# Reshaping a minibinder along a β-strand edge

The surface covered by this binder consists of an exposed β-strand, the helix just before it and several nearby loops. It belongs to a putative gamma-glutamylcyclotransferase from Deinococcus. All structures and binding outcomes here were computed, with no affinity measurement to back them.

Target: MTVPVAVPGIGPLTTVFVYGTLMPGERNAGVAARGGTFTAQPATLRGHRLLHLTPEAYPAVIPGIAQDFVLGHALTYTPADWHAALPFLDALEGTEETPPLYTREQVELDVEGGQLLPAWVYLYARADRLEQPGADAIASGDWREAPDRMRPRPSDR

Starting 67-residue minibinder: QNLLAFSSEVSVYAKTEEAFDALVEAVKAEAAERGKYLVELEKKDVEGPDDPEDSYIEVTYRLEPIQ

Here is the predicted structure of the unmutated complex.
Amino acid sequence: MTVPVAVPGIGPLTTVFVYGTLMPGERNAGVAARGGTFTAQPATLRGHRLLHLTPEAYPAVIPGIAQDFVLGHALTYTPADWHAALPFLDALEGTEETPPLYTREQVELDVEGGQLLPAWVYLYARADRLEQPGADAIASGDWREAPDRMRPRPSDR
Amino acid sequence: QNLLAFSSEVSVYAKTEEAFDALVEAVKAEAAERGKYLVELEKKDVEGPDDPEDSYIEVTYRLEPIQ
């Protein structure tokens, strides 16, 4: 019996769920386009909680209970463009930091028509930070409610 | 390829007109497989806040049934 081993970040999956600064219209949306082109469509990540980090001015998403959800967008690349884009996304999300700032994980998204769409997502990896002040739940699941999300470039995440 | 993911609305992002045109043709092909065509709702040229190299083109389409 053999089970295919997915190669992280380079498998057949070329969709990433974005819910913060990488969303269309948000301050890092251009980073998503650096390595390639993509389509964007509204999507919901269920079973996860959305938090806003102050003073960092960016979100954290972590697993939650079944009723929790996060609103965002599915960005879908062609395979070649995904390969080109992935290093820029990983760099922005600090996946190679020690410890990682975010980790890239596979999830299923709810999309229009009740279908499930497999996607990558960057989940916040620094649990100790979430126990400190300035980690506040956004119950609506919509990071666009964060008061400082339009922060100028210098500290961008 | 699954550029449309069962959506009635899709946005296309690219850094250059050439890259944009190529992706739109792929999206049109997927829409046609579903009996749909694209209706342009909005086009934006977005300048990068700090670096012109982060600038991009964004066009939003609605998918409508082919008659």
């Amino acid at each position: 019996m053999t089970v295919p081993v997915a190669v992280p970040g380079i498998g057949p999956l070329t969709t990433v769920f974005v819910y913060g600064t990488l969303m269309p219209g948000e301050r890092n949306a251009g980073v998503a386009a650096r390595g390639g082109t993509f389509t964007a469509q509204p999507a919901t990540l269920r079973g996860h909680r959305l938090l806003h980090l102050t003073p960092e001015a960016y979100p954290a998403v972590i697993p939650g209970i079944a009723q929790d959800f996060v609103l965002g967008h599915a960005l879908t690349y062609t395979p070649a463009d995904w390969h080109a884009a992935l290093p820029f996304l990983d760099a922005l999300e600090g996946t190679e930091e020690t410890p990682p700032l975010y980790t890239r994980e596979q999830v299923e998204l709810d999309v229009e028509g009740g279908q499930l769409l497999p996607a990558w997502v960057y989940l916040y990896a620094r649990a100790d930070r979430l126990e400190q002040p300035g980690a506040d739940a956004i119950a609506s699941g919509d990071w666009r409610e964060a008061p400082d999300r339009m922060r100028p470039r210098p500290s961008d995440r | 390829q699954n550029l449309l993911a069962f959506s009635s609305e899709v946005s296309v992002y690219a850094k250059t007109e050439e890259a944009f045109d190529a992706l739109v043709e792929a999206v049109k092909a997927e829409a046609a497989e579903r009996g749909k065509y694209l209706v342009e709702l909005e086009k934006k040229d977005v300048e990068g806040p700090d670096d012109p190299e982060d600038s991009y083109i964004e066009v939003t389409y609605r998918l409508e049934p082919i008659q």

The binder's first strand paired with the target's, S11 to A40 and Y13 to F38. Its N-terminal loop reached target E112 and Q115, while its D54 and Y56 met the target's helix. At each step, a script mutated the best design so far, the incumbent.

## Step 1: V12I

V12I improved predicted binding and was kept. In the binder's first strand, valine had grazed target F38 and T39, and isoleucine also brushed T37. Binder A5 and E9 gained backbone hydrogen bonds to target Q41, while S7 left it. A slightly larger β-branched residue may have seated the strand better.

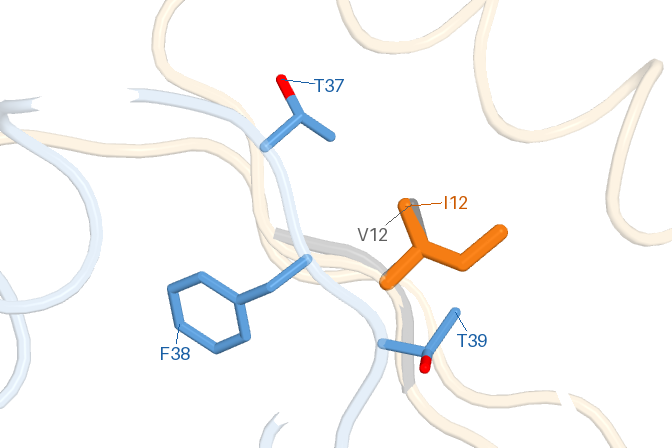
V12I beside target T37, F38 and T39, with the old side chain gray, the new one orange and target residues blue. Here and below, any dashes link polar atoms that lie close in one sampled model; only those that persist from model to model count as bonds in the text.

## Step 2: F6T/V27Q

With F6T/V27Q, computed binding went down sharply. Binder F6, in the loop, had rested on target Q115, and V27, in the helix, had grazed T39. The mutant could not be placed reliably, so contacts offered no explanation.

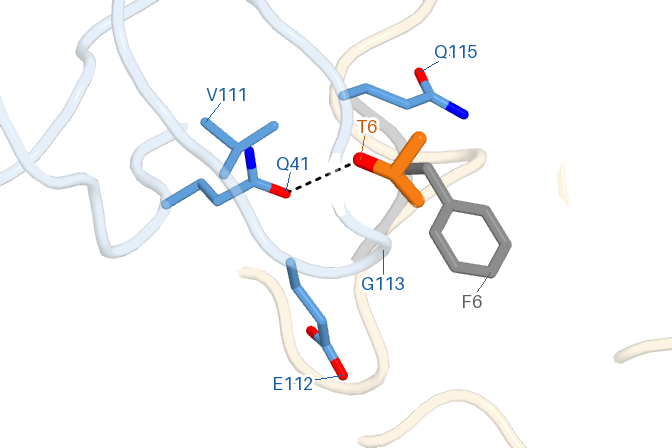
F6T with target Q41, V111, E112, G113 and Q115.

## Step 3: L4N/A5Y

The calculation disfavored L4N/A5Y. Binder N4 made no lasting contact, and Y5 lay against target Q115, giving up alanine's contacts with V111 and Q41. Binder E9 and V10 also lost Q41. Tyrosine may have been too bulky here, though asparagine could share the blame.

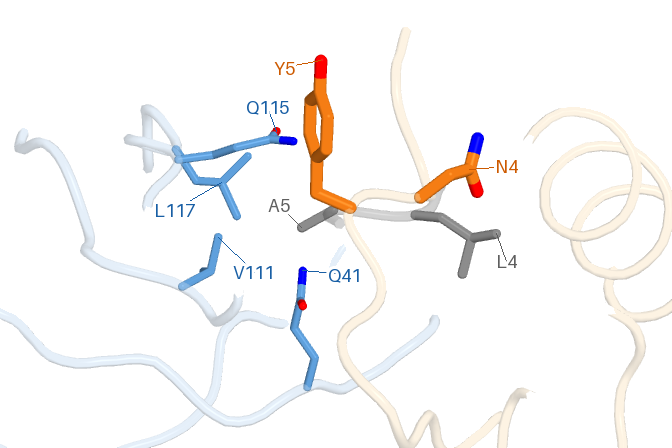
L4N/A5Y near target Q41, V111, Q115 and L117.

## Step 4: V24A/A26E/D54Y

Predicted binding was reduced by V24A/A26E/D54Y. Neither helix position touched the target steadily. In a binder loop, Y54 traded aspartate's salt bridge with target R34 for a hydrogen bond and packing across G30, V31 and R34. Binder E53 took over the bridge, but E9 lost its bond to target Q41. No single cause stood out.

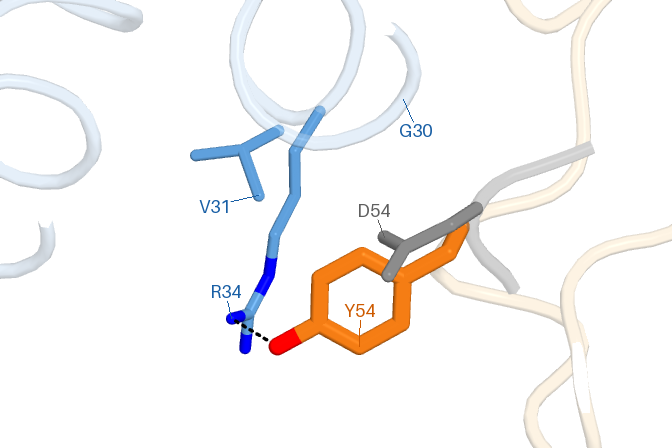
D54Y against target G30, V31 and R34.

## Step 5: S11E

S11E lowered computed binding. The binder kept its backbone pairing with target A40, but E9 again lost its bond to Q41. Glutamate's length and charge may have unsettled the strand without earning a new contact.

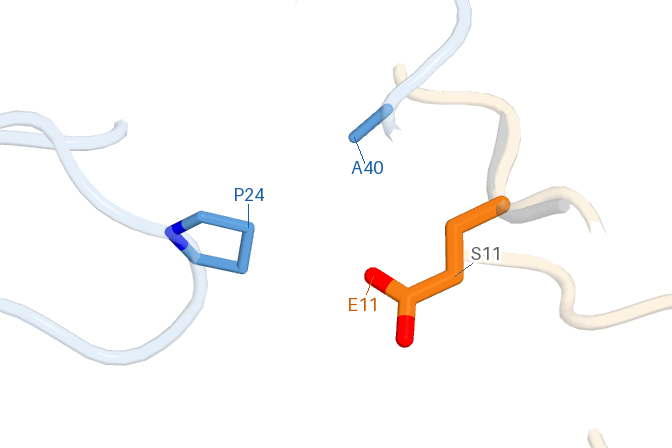
S11E with target P24 and A40.

## Step 6: L4I

L4I left predicted binding essentially unchanged, and the incumbent stayed. Both residues only skimmed target Q41, consistent with a loop position that accepts either hydrophobic shape.

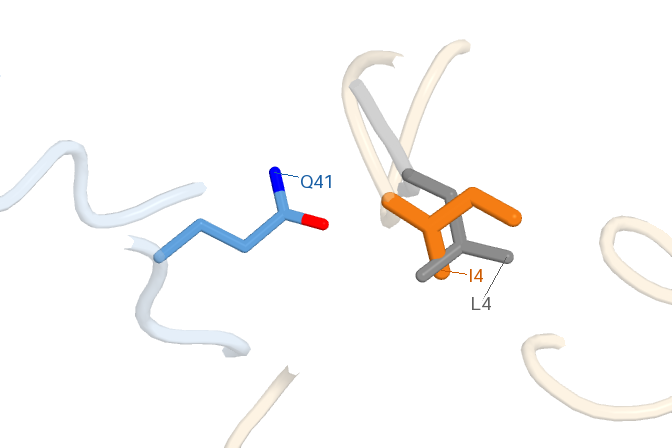
L4I next to target Q41.

## Step 7: Y13V/D54Y

Y13V/D54Y was favored by the calculation and became the incumbent. Binder V13 gave up tyrosine's contacts with target P24 and A40 but still paired with and packed against F38. Binder Y54 and E53 engaged target R34 as in step 4. Since D54Y had also appeared in that losing design, strand-friendly valine was the likelier contributor, though it was not tested alone.

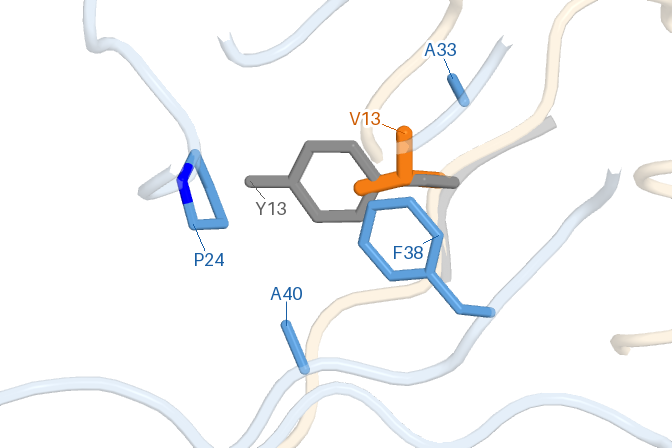
Y13V among target P24, A33, F38 and A40.

## Step 8: L3F/V24A/E58R

Computed binding went up with L3F/V24A/E58R, and all three were carried forward. Binder F3 kept its backbone hydrogen bond to target T39 and laid its ring over T39, T76 and T78. R58, in the binder's third strand, packed against target P24, while A24 stayed clear of the target. Covering threonine methyl groups with a ring plausibly helped, but the credit could not be divided.

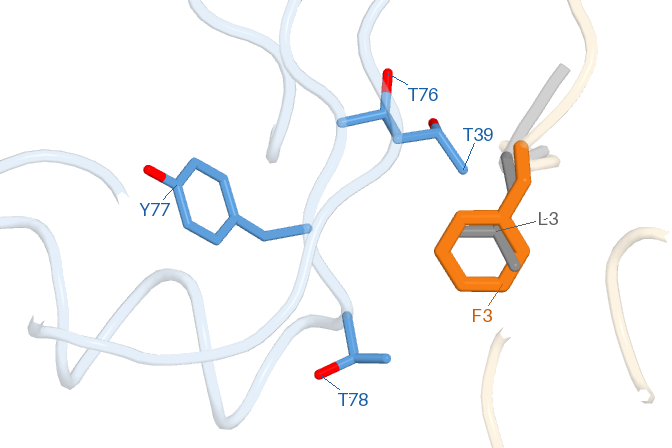
L3F with target T39, T76, Y77 and T78.

## Step 9: F6A/Y54D

F6A/Y54D improved predicted binding, giving a new incumbent. Binder A6 still touched target Q115 and added backbone hydrogen bonds to it and to E112. The restored binder D54 regained its salt bridge with target R34. A smaller residue may have let the loop settle closer, although the charge pair could also explain the gain.

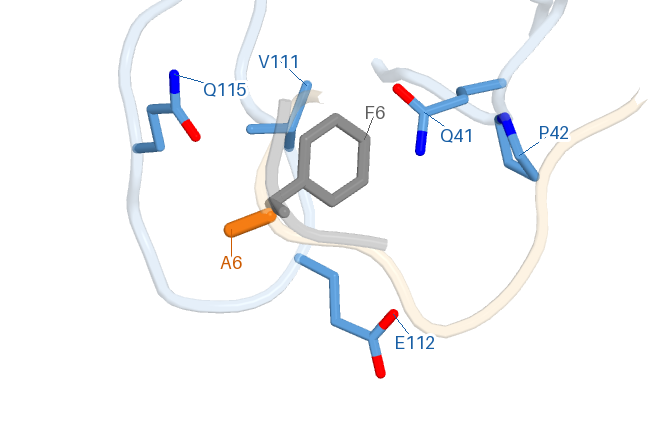
F6A near target Q41, P42, V111, E112 and Q115.

## Step 10: V10L

V10L was disfavored by the calculation. Valine in the binder's strand had contacted both target T39 and Q41. Leucine held only T39, and binder E9 lost its bond to Q41, suggesting that the compact β-branched shape fitted better.

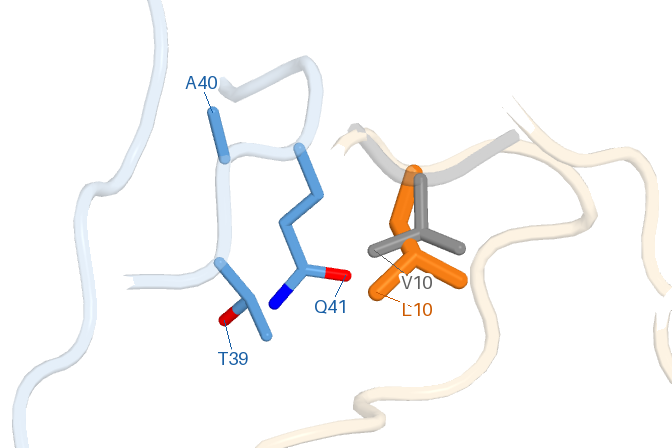
V10L beside target T39, A40 and Q41.

## Step 11: S11T/L23F

Predicted binding barely moved with S11T/L23F, so neither was kept. Binder T11 preserved the pairing with target A40. From the binder's helix, F23 added target T39 to leucine's T37 and F38, but the wider contact brought no net gain.

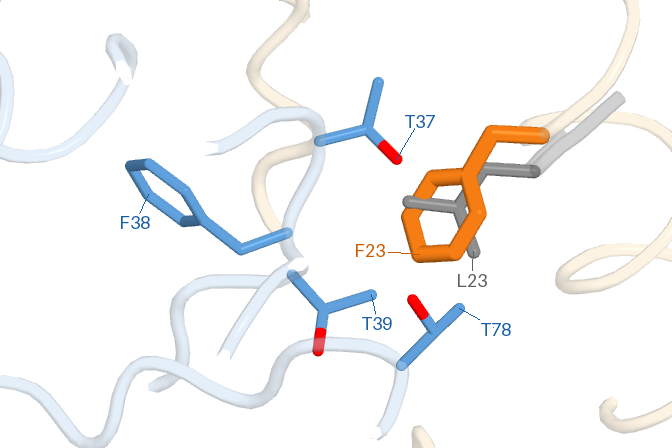
L23F with target T37, F38, T39 and T78.

## Step 12: A14L/L23A

A14L/L23A greatly reduced predicted binding. Binder L14 touched target T37 just as alanine had, whereas A23 lost F38 and scarcely reached T37. Shortening the helix side chain probably removed hydrophobic cover that leucine on the strand could not replace.

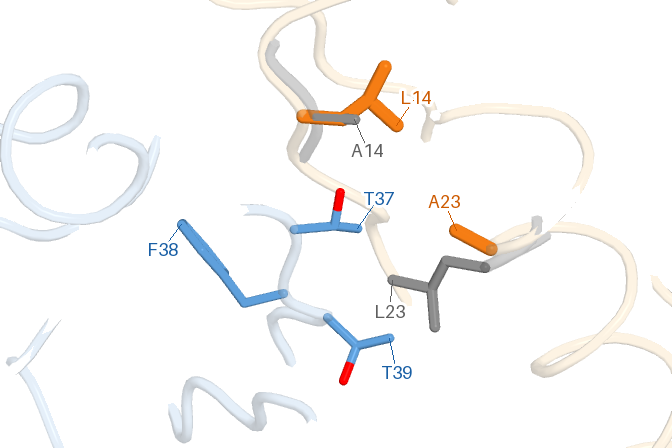
A14L/L23A by target T37, F38 and T39.

## Step 13: L4T/V27N

The calculation strongly disfavored L4T/V27N. Binder T4 had no stable contact, and N27 hydrogen-bonded to target T39, but the binder shifted and F3 lost T39 and T78. The original nonpolar residues may have held the loop and helix in position.

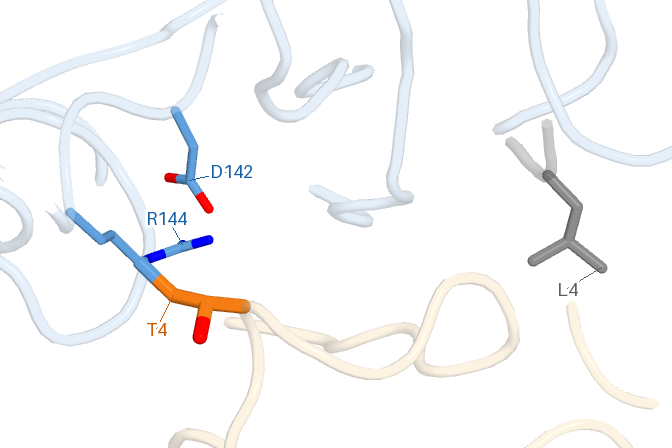
L4T with target D142 and R144, the old binder overlaid on the new pose.

## Step 14: F3E/R58E

Computed binding fell steeply with F3E/R58E. Binder E3 lost all of phenylalanine's target contacts, while E58 still grazed target P24. The pose moved, and binder A5 and A6 lost hydrogen bonds. This pointed to the ring as a loop anchor, with the charge reversal at 58 a possible second cause.

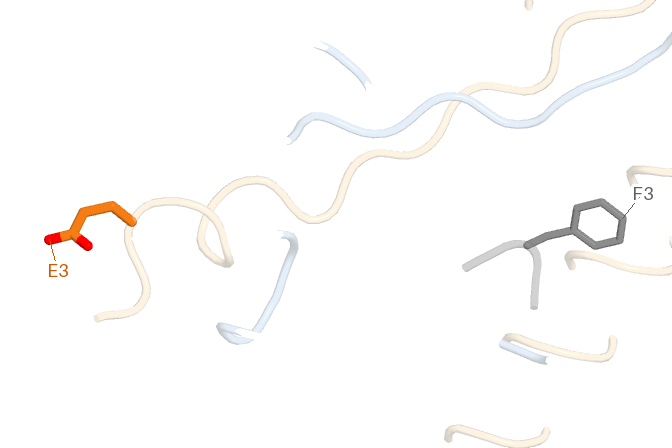
F3E, with the old binder overlaid on the new pose and no target residue close enough to draw.

## Step 15: A6F/V13Y

A6F/V13Y, restoring two starting residues, cut predicted binding substantially. Binder F6 kept the backbone bond to target E112 but lost the one to Q115, and Y13 regained target P24 and A40. The broader aromatic contact evidently did not pay, supporting smaller residues at one or both positions.

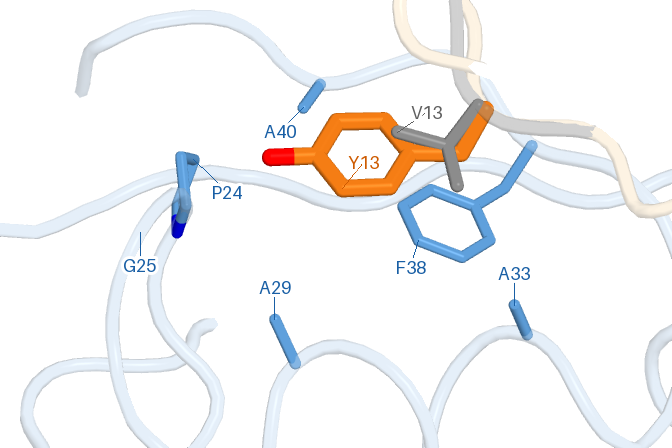
V13Y among target P24, G25, A29, A33, F38 and A40.

## Step 16: L4H/V27I

L4H/V27I was heavily disfavored by the calculation. Binder H4 brushed target D110 instead of Q41, and I27 packed on T39. As in step 13, the binder moved and F3 lost target T39 and T78. Because isoleucine is nonpolar, polarity at 27 could not explain both results. Losing L4 or enlarging V27 might.

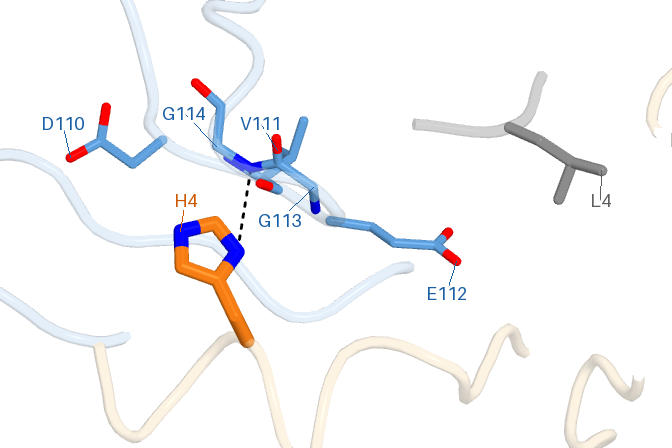
L4H near target D110, V111, E112, G113 and G114, the old binder overlaid on the new pose.

## Step 17: A6F/V13Y/R58E

With A6F/V13Y/R58E, computed binding went far down. Binder Y13 packed as in step 15, F6 lost both backbone bonds, and E58 left the target. Binder A5 and E9 also lost their bonds to target Q41. The two aromatics had already produced a large drop, so the role of R58 remained unclear.

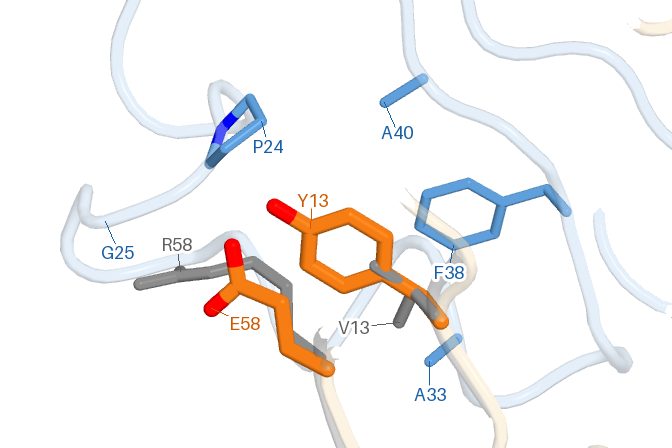
V13Y/R58E with target P24, G25, A33, F38 and A40.

## Step 18: V10Y/Y56F

V10Y/Y56F reduced predicted binding. Binder F56 packed on target A29 and G30 just as tyrosine had. Y10 kept target Q41 but lost T39, and binder A5 and E9 lost their bonds to Q41. Together with step 10, this suggested that position 10 accommodates larger residues poorly.

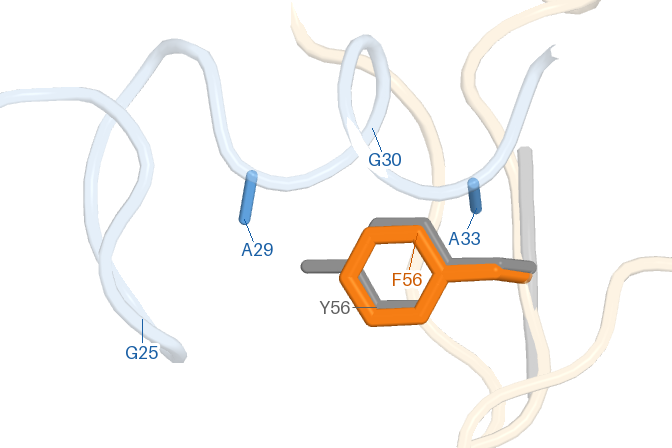
Y56F by target G25, A29, G30 and A33.

## What this target wants

The best design came from step 9 and carried L3F/F6A/V12I/Y13V/V24A/E58R. Its predicted binding was greatly improved over the start, with a confidently modelled interface.

Final sequence: QNFLAASSEVSIVAKTEEAFDALAEAVKAEAAERGKYLVELEKKDVEGPDDPEDSYIRVTYRLEPIQ

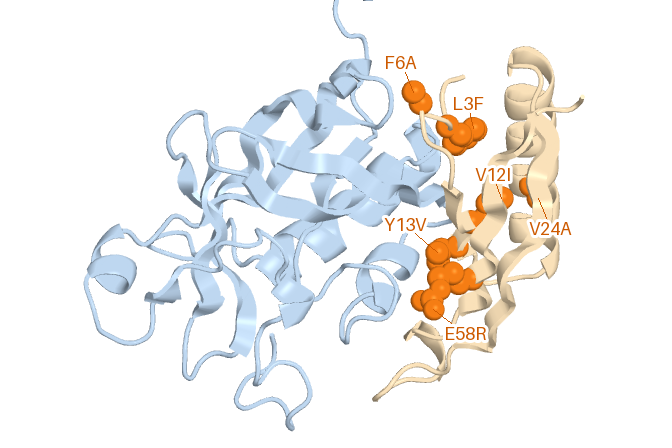
The final complex, with the target pale blue, the binder pale orange and side chains that differ from the start as orange spheres.

The predictions favor a binder strand paired with target F38 and A40, bearing compact side chains: valine at 10, serine or threonine at 11, isoleucine at 12 and probably valine at 13. In the binder's loop, they favor an aromatic at 3 over the target's threonines, leucine or isoleucine at 4, and alanines at 5 and 6, where the backbone bonds to target Q41, E112 and Q115.

Binder position 23 appears to need a sizeable hydrophobic residue over target T37 and F38. Against the target's helix, the best design used D54 to pair with R34 and an aromatic at 56 to cover A29 and G30.

The calculations argue against enlarging binder V10 or placing glutamate at 11. On evidence from combined mutations only, they also discourage polar residues at 3 and 4, bulky rings at 5, 6 and 13, shrinking L23 and replacing V27.